Antibody variants against a heavy metal-associated domain protein from Amedibacillus dolichus

Target sequence, possibly one domain of the full protein: MKTILHVKGMMCANCERRVAQALKEAVGVLQVEASAAKGQVCVEYDEASINEKQLQAIIEEVGYEVVE

Starting antibody Fv: VH: EVQLLESGGGLVQPGGSLRLSCAASGFTIELIALSWVRQAPGKGLEWVSSINQLGTKAYYADSVKGRFTISRDNSKNTLYLQMNSLRAEDTAVYYCARLMAPMKEDKKGKAVWGQGTTVTVSS VL: QAVLTQPASLSASPGASASLTCTLRSGINVGDENIYWYQQKPGSPPQYLLKYASDEFKQQGSGVPSRFSGSKDASANAGILLISGLQSEDEADYYCMILHDRLDVFGGGTKLTVL

Modelled complex:
Amino acid sequence: MKTILHVKGMMCANCERRVAQALKEAVGVLQVEASAAKGQVCVEYDEASINEKQLQAIIEEVGYEVVE
Amino acid sequence: EVQLLESGGGLVQPGGSLRLSCAASGFTIELIALSWVRQAPGKGLEWVSSINQLGTKAYYADSVKGRFTISRDNSKNTLYLQMNSLRAEDTAVYYCARLMAPMKEDKKGKAVWGQGTTVTVSS
Amino acid sequence: QAVLTQPASLSASPGASASLTCTLRSGINVGDENIYWYQQKPGSPPQYLLKYASDEFKQQGSGVPSRFSGSKDASANAGILLISGLQSEDEADYYCMILHDRLDVFGGGTKLTVL
Repeated sequence: MKTILHVKGMMCANCERRVAQALKEAVGVLQVEASAAKGQVCVEYDEASINEKQLQAIIEEVGYEVVE
Repeated sequence: EVQLLESGGGLVQPGGSLRLSCAASGFTIELIALSWVRQAPGKGLEWVSSINQLGTKAYYADSVKGRFTISRDNSKNTLYLQMNSLRAEDTAVYYCARLMAPMKEDKKGKAVWGQGTTVTVSS
Repeated sequence: QAVLTQPASLSASPGASASLTCTLRSGINVGDENIYWYQQKPGSPPQYLLKYASDEFKQQGSGVPSRFSGSKDASANAGILLISGLQSEDEADYYCMILHDRLDVFGGGTKLTVL
């Protein structure tokens, strides 16, 4: 399953790496691409293991905001 | 009303154990990262431990690693801190906290601290 | 070197402004960090004040007066809490915090006295 999350607060490459690393560590996350320039995080994940609410909570835990 | 309420503090001898509880009311702790922060008498705030929103990862200060265990029970809406091998330097007020507010206004989430529970480790 | 360094005390007059600094250790760039601020009055638990990353990404805590604001001083590698129009109830301890390597790290705190 693939989703694009719209994320505020990523200001730099370090911010992208923090978000991507936090997501990659979760069970069920397969691939992550974070872009501060686009304000987007693209996630490929196994929906049997993790859902979008949990992906959003991971991003918010490391200090960024998921928007609609 | 959003609240965190700590309990389980008390007087204990060095080498003893205590289990602190933190009951949440006015919100559910599911998908919320929670922390324990302590403050020794007359001292500043010291982060002790955090547990992530899924309960799958826990983090500890070096000073407590191997002796303290954080856990959560979402069905009881409660956070715990198991403290083993207690030392005099663990004497403090222990706060349960949600340290970081979410940015979304409709999540009924805000940063909140409990009132604290006092742990005294003394012969 | 401590991760976050705050001056132990600061004094300012009622109606003036106070600028509380939170300096990050060499190797941690303030431009990359969300800086969280907490107030603690004697006998009470701490209370969340605000988060500052940039003017475009910041949050005021619920019920926190607008005279409290955050900023950064890149040349000093520091987060700043500005309190304008100081009132006697602003006399308190102030702590900064960052999330560093997945650990929540507090500064040592600054005692603000309003004279």

The site combined two helical stretches of the target, roughly Asn14 to Glu25 and Lys53 to Val62, with neighboring loops. The starting heavy chain (HC) met mainly Gln54 to Glu61, while the light chain (LC) covered residues from Lys8 to Arg18 and Val62 to Glu65. Both reached Glu25. Antibody residues carry HC or LC and are numbered sequentially along each chain; residues without a prefix belong to the target.

All structures and binding effects were computed, and none has been checked by experiment. Each variant made one swap in the working design, the best up to that point, and was compared with it.

LC Asn34Gln, in CDR-L1, greatly increased predicted affinity. Asparagine had hydrogen-bonded to the backbone of Gly63. Glutamine, one methylene longer, kept that bond and also packed against the glycine. Elsewhere, HC Leu31 met Ala57 and the HC Ala33 backbone bonded to Glu61, suggesting a better fit across both chains. The swap was kept.

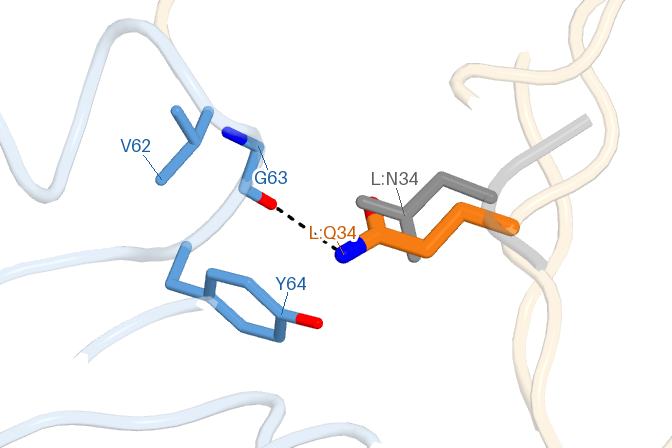
LC Asn34Gln beside Val62, Gly63 and Tyr64, with the old side chain gray, the new one orange and target residues blue. Throughout, dashed lines are the polar contacts of just the one model drawn; some don't hold up in repeat predictions, and the text doesn't count them.

HC Lys57Arg, in CDR-H2, left predicted affinity about the same and was not kept. Lysine had only grazed Glu25, whereas arginine rested against it. The closer contact, with the same positive charge, brought no evident benefit.

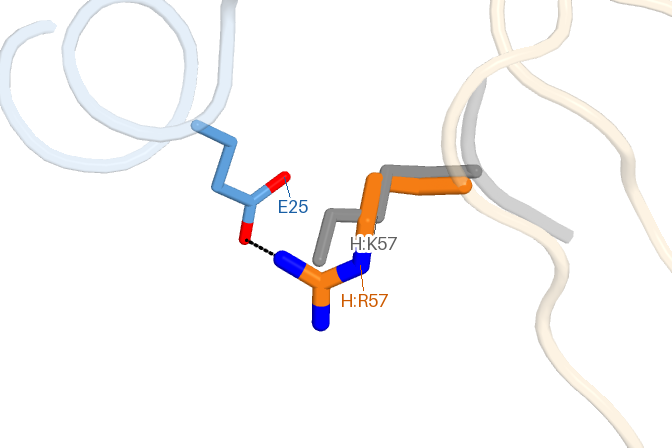
HC Lys57Arg next to the target's Glu25.

With LC Phe57Asp, in CDR-L2, predicted affinity decreased sharply. The aromatic ring had lain against Lys8, Gly9, Tyr64 and Glu65. The variant could not be placed reliably on the target, so its contacts were uncertain. Losing a broad packing surface and bringing a negative charge near Glu65 were both plausible causes, and phenylalanine stayed.

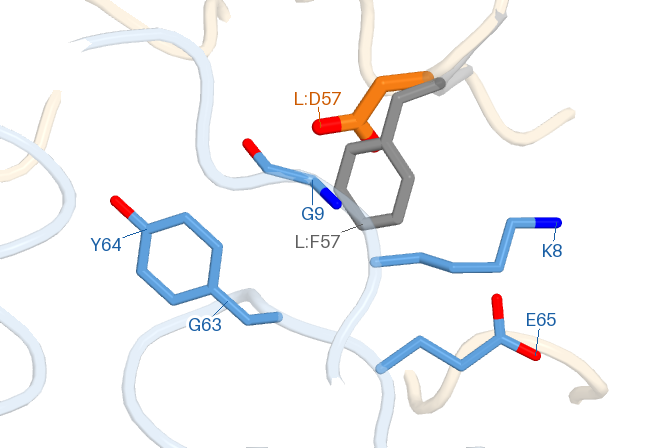
LC Phe57Asp laid onto the earlier design's pose, with Lys8, Gly9, Gly63, Tyr64 and Glu65.

The CDR-H2 variant HC Thr56Asn was superior by the score and became the working design. Threonine had made no consistent contact with the target, but asparagine hydrogen-bonded to the backbone of Glu25. Its amide probably reached a main-chain group at the helix end that the shorter threonine could not.

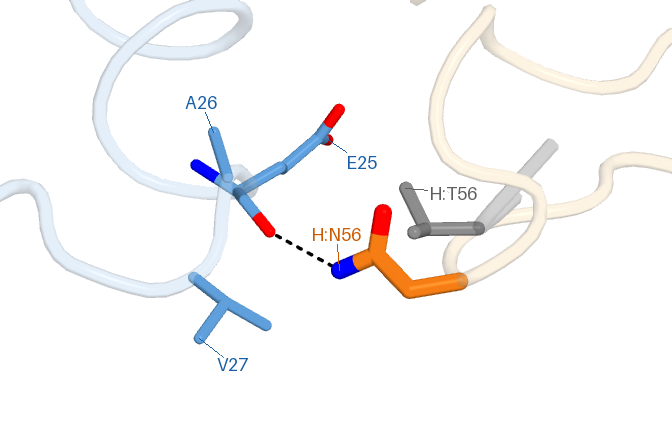
HC Thr56Asn with Glu25, Ala26 and Val27.

Predicted affinity decreased with LC Leu99Ile, in CDR-L3, and leucine was retained. It had packed against Val62, while isoleucine only brushed Val62 and Arg18. HC Lys108 also lost its packing with Glu60. Since the two side chains are similarly hydrophobic, the position of the branch was the likely issue.

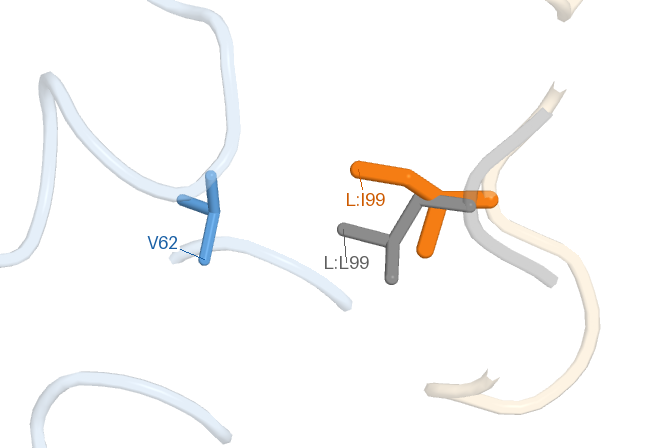
LC Leu99Ile beside the target's Val62.

HC Leu54Phe, in CDR-H2, was inferior by the score and was dropped. Leucine had rested on Ala26; the larger ring touched Glu25, Ala26 and Ile58, and the antibody shifted on the target. HC Ile32 met Glu61, and hydrogen bonds formed from HC Asn52 to Glu25 and HC Tyr59 to Gln21. However, HC Leu31 came away from Gln54 and Ala57, and HC Gln53 from Ile58. The new contacts apparently did not repay the lost packing along that helix.

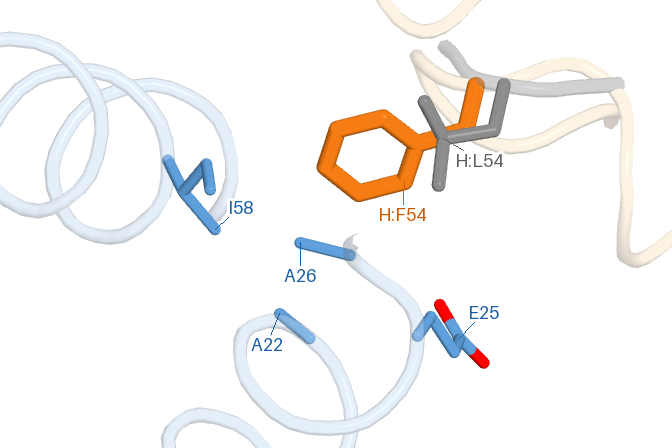
HC Leu54Phe with Ala22, Glu25, Ala26 and Ile58, the old binder laid onto the new pose.

HC Leu31Ile, in CDR-H1, brought a large decrease in predicted affinity and was rejected. Leucine had lain along Lys53, Gln54 and Ala57, whereas isoleucine merely skimmed Lys53, Ala57 and Glu61. The packing of HC Lys108 with Glu60 disappeared too. Branching closer to the backbone probably kept the side chain from settling onto the helix.

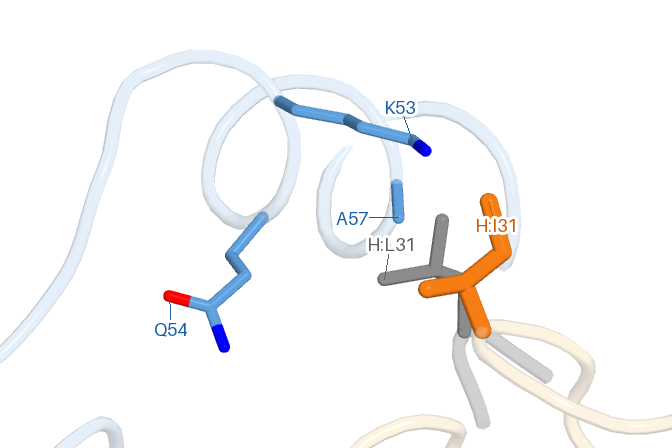
HC Leu31Ile facing Lys53, Gln54 and Ala57.

LC Gly31Met, in CDR-L1, was about level by the score and was set aside. Despite its length, methionine made only the same marginal contact with Met11 as glycine. A backbone hydrogen bond to Arg18 was lost at LC Asp32 and gained at LC Leu99, perhaps an even trade.

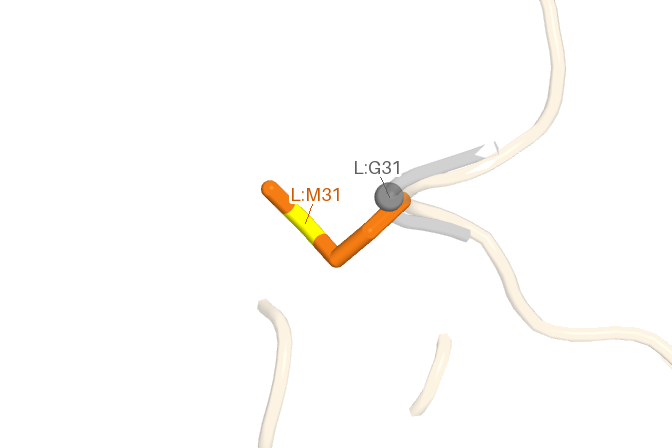
LC Gly31Met, with no target residue near enough to draw.

At the same position, LC Gly31His left predicted affinity essentially unchanged. Histidine also scarcely reached Met11, and HC Lys108 lost its packing with Glu60. Added bulk here seemed to find little to engage, and glycine remained.

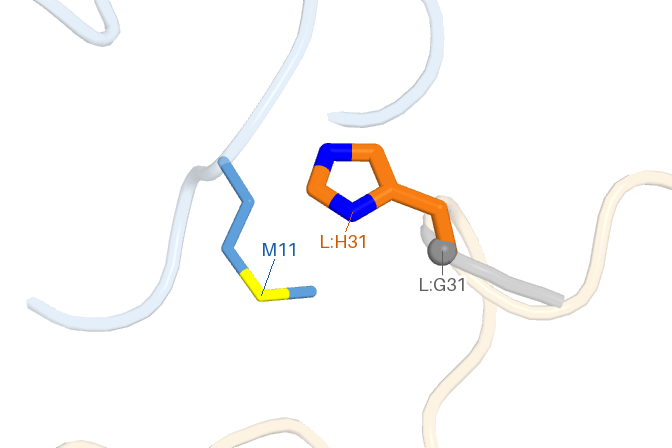
LC Gly31His near the target's Met11.

HC Lys57Glu decreased predicted affinity and was discarded. In the working design lysine now lay against Glu25, but glutamate hardly touched it, and HC Lys108 again slipped off Glu60. Repulsion between carboxylates would explain why glutamate was costly where arginine had been tolerated.

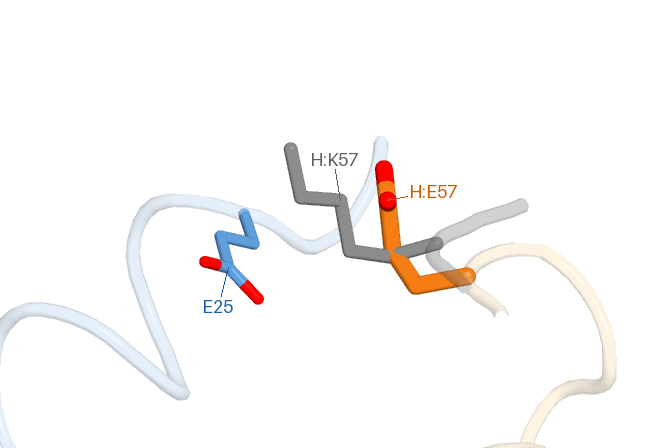
HC Lys57Glu opposite the target's Glu25.

Predicted affinity increased with HC Met100Arg, in CDR-H3, and the swap was carried forward. Methionine had made only glancing contact with Glu61. Arginine packed against it, formed a salt bridge with its carboxylate and hydrogen-bonded to its backbone, so a long, positive side chain appeared well matched to this spot. HC Leu54 also gained contact with Val27, while LC Gln34 met Tyr64 and moved its hydrogen bond from the backbone of Gly63 to that of Val62.

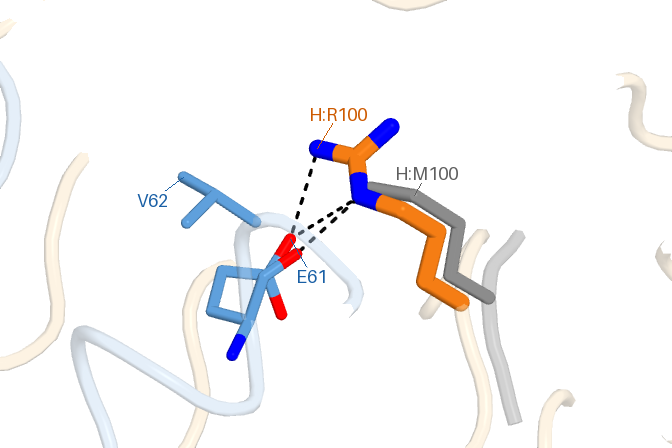
HC Met100Arg with Glu61 and Val62.

LC Arg102Lys, in CDR-L3, proved inferior by the score, so arginine stayed. Both residues formed a salt bridge with Glu25, but arginine lay across Gln21 and Ala22, while lysine packed only against Glu25. CDR-H2 contacts changed as well: HC Leu54 left Ala26 and Val27 for Gln54, HC Gln53 settled against Ala57 and Glu61, and HC Asn56 lost its bond to the Glu25 backbone. Preserving the charge was evidently not enough.

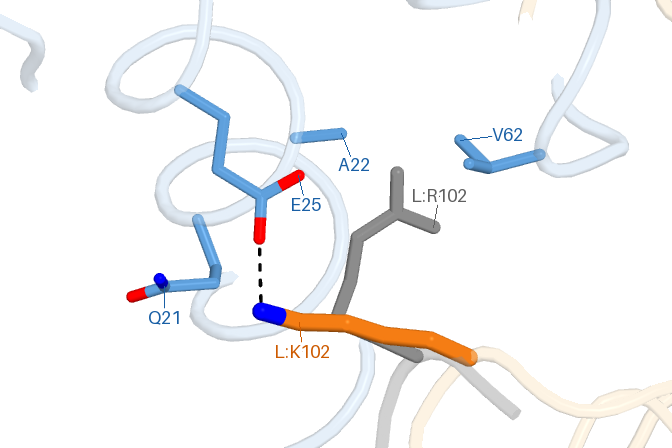
LC Arg102Lys among Gln21, Ala22, Glu25 and Val62.

HC Lys108His, in CDR-H3, made no appreciable difference to predicted affinity and was not adopted. Lysine had packed against Glu60 and formed a salt bridge with it; histidine had no lasting target contact. That pairing therefore seemed to contribute little, as is common for salt bridges open to water, and its disruption was unlikely to explain the earlier decreases.

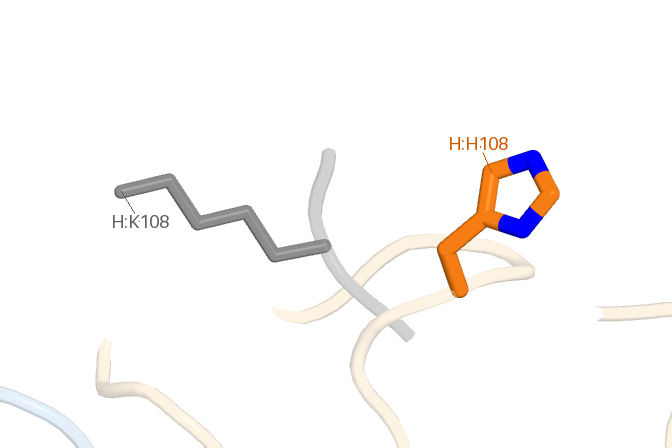
HC Lys108His, with the old binder laid onto the new pose and no target residue near enough to draw.

The HC Arg100Tyr variant was far inferior by the score and was abandoned. Tyrosine preserved the packing with Glu61 and the hydrogen bond to its backbone, but could not form the salt bridge. HC Gln53 lost its bond to the Ala57 backbone, HC Leu54 and HC Asn56 left Val27, and LC Gln34 regained its bond to the Gly63 backbone. Together with the methionine comparison, this pointed to the value of positive charge here, though the surrounding losses may have added to the cost.

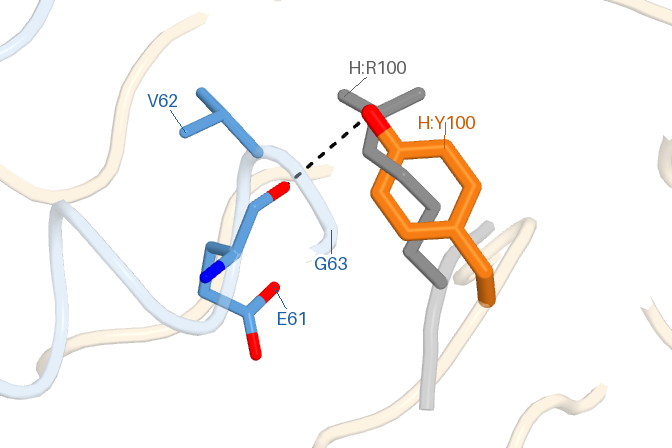
HC Arg100Tyr beside Glu61, Val62 and Gly63.

HC Tyr59Arg, in CDR-H2, decreased predicted affinity, and tyrosine was retained. Tyrosine had both packed against Glu25 and hydrogen-bonded to it, whereas arginine offered a salt bridge alone. HC Gln53, HC Leu54 and HC Asn56 changed contacts as they had with LC Arg102Lys. The added charge apparently could not make up for the ring's fit and the disturbed neighbors.

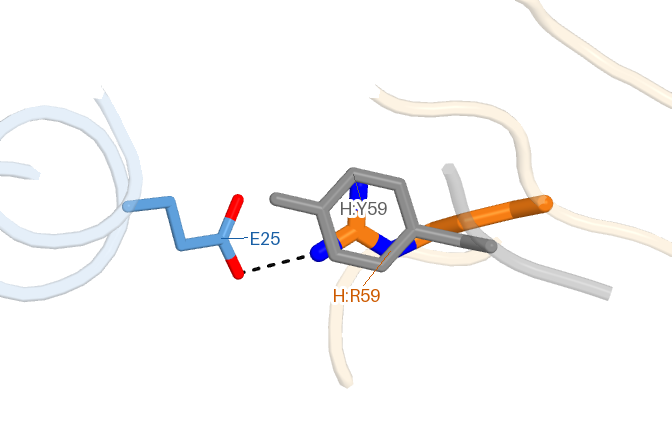
HC Tyr59Arg at the target's Glu25.

LC Arg102Phe was roughly equivalent by the score, and the working design stood. Phenylalanine gave up the Glu25 salt bridge, but still covered Gln21 and Ala22 and added Arg18 and Val62. HC Leu54 again traded Ala26 and Val27 for Gln54, HC Gln53 met Ala57 and Glu61, and HC Asn56 left Val27. Set beside the lysine result, this suggested that broad packing could stand in for charge here.

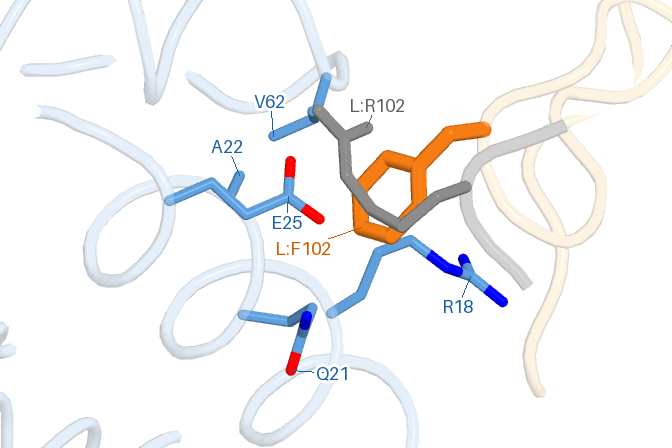
LC Arg102Phe with Arg18, Gln21, Ala22, Glu25 and Val62.

The best design overall combined LC Asn34Gln, HC Thr56Asn and HC Met100Arg. Its predicted affinity was far above that of the start, and its interface was modeled with confidence.

Final antibody Fv: VH: EVQLLESGGGLVQPGGSLRLSCAASGFTIELIALSWVRQAPGKGLEWVSSINQLGNKAYYADSVKGRFTISRDNSKNTLYLQMNSLRAEDTAVYYCARLRAPMKEDKKGKAVWGQGTTVTVSS VL: QAVLTQPASLSASPGASASLTCTLRSGINVGDEQIYWYQQKPGSPPQYLLKYASDEFKQQGSGVPSRFSGSKDASANAGILLISGLQSEDEADYYCMILHDRLDVFGGGTKLTVL

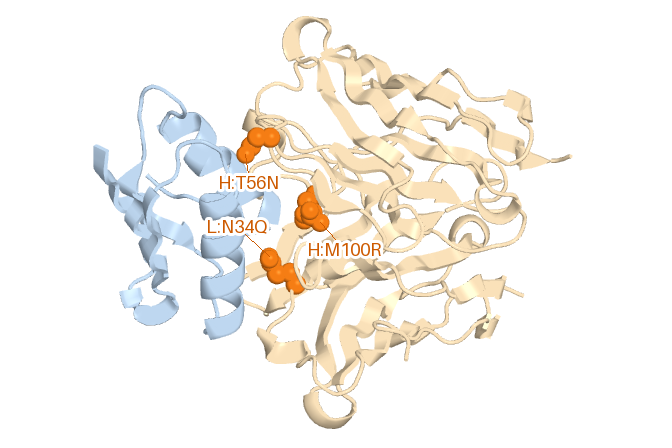
The final complex, with the target pale blue, the binder pale orange and side chains that differ from the start as orange spheres.

For this target, the predictions favored a close fit along Glu61 to Glu65: a positive HC Arg100 at Glu61, the longer amide of LC Gln34 against the adjoining backbone, and an aromatic LC Phe57 spanning that loop and Lys8 and Gly9. They preferred leucine at HC 31, against Lys53 to Ala57, and at LC 99, against Val62. Around Glu25 they favored HC Asn56 for the backbone, HC Tyr59 for packing and hydrogen bonding, lysine or arginine at HC 57, and arginine or phenylalanine at LC 102 to cover Gln21 and Ala22. LC 31 and HC 108 were indifferent to the swaps tried.

The predictions disfavored acidic side chains near Glu25 or Glu65, isoleucine at HC 31 or LC 99, a bulky ring at HC 54, an uncharged residue at HC 100, and salt bridges that came at the expense of packing.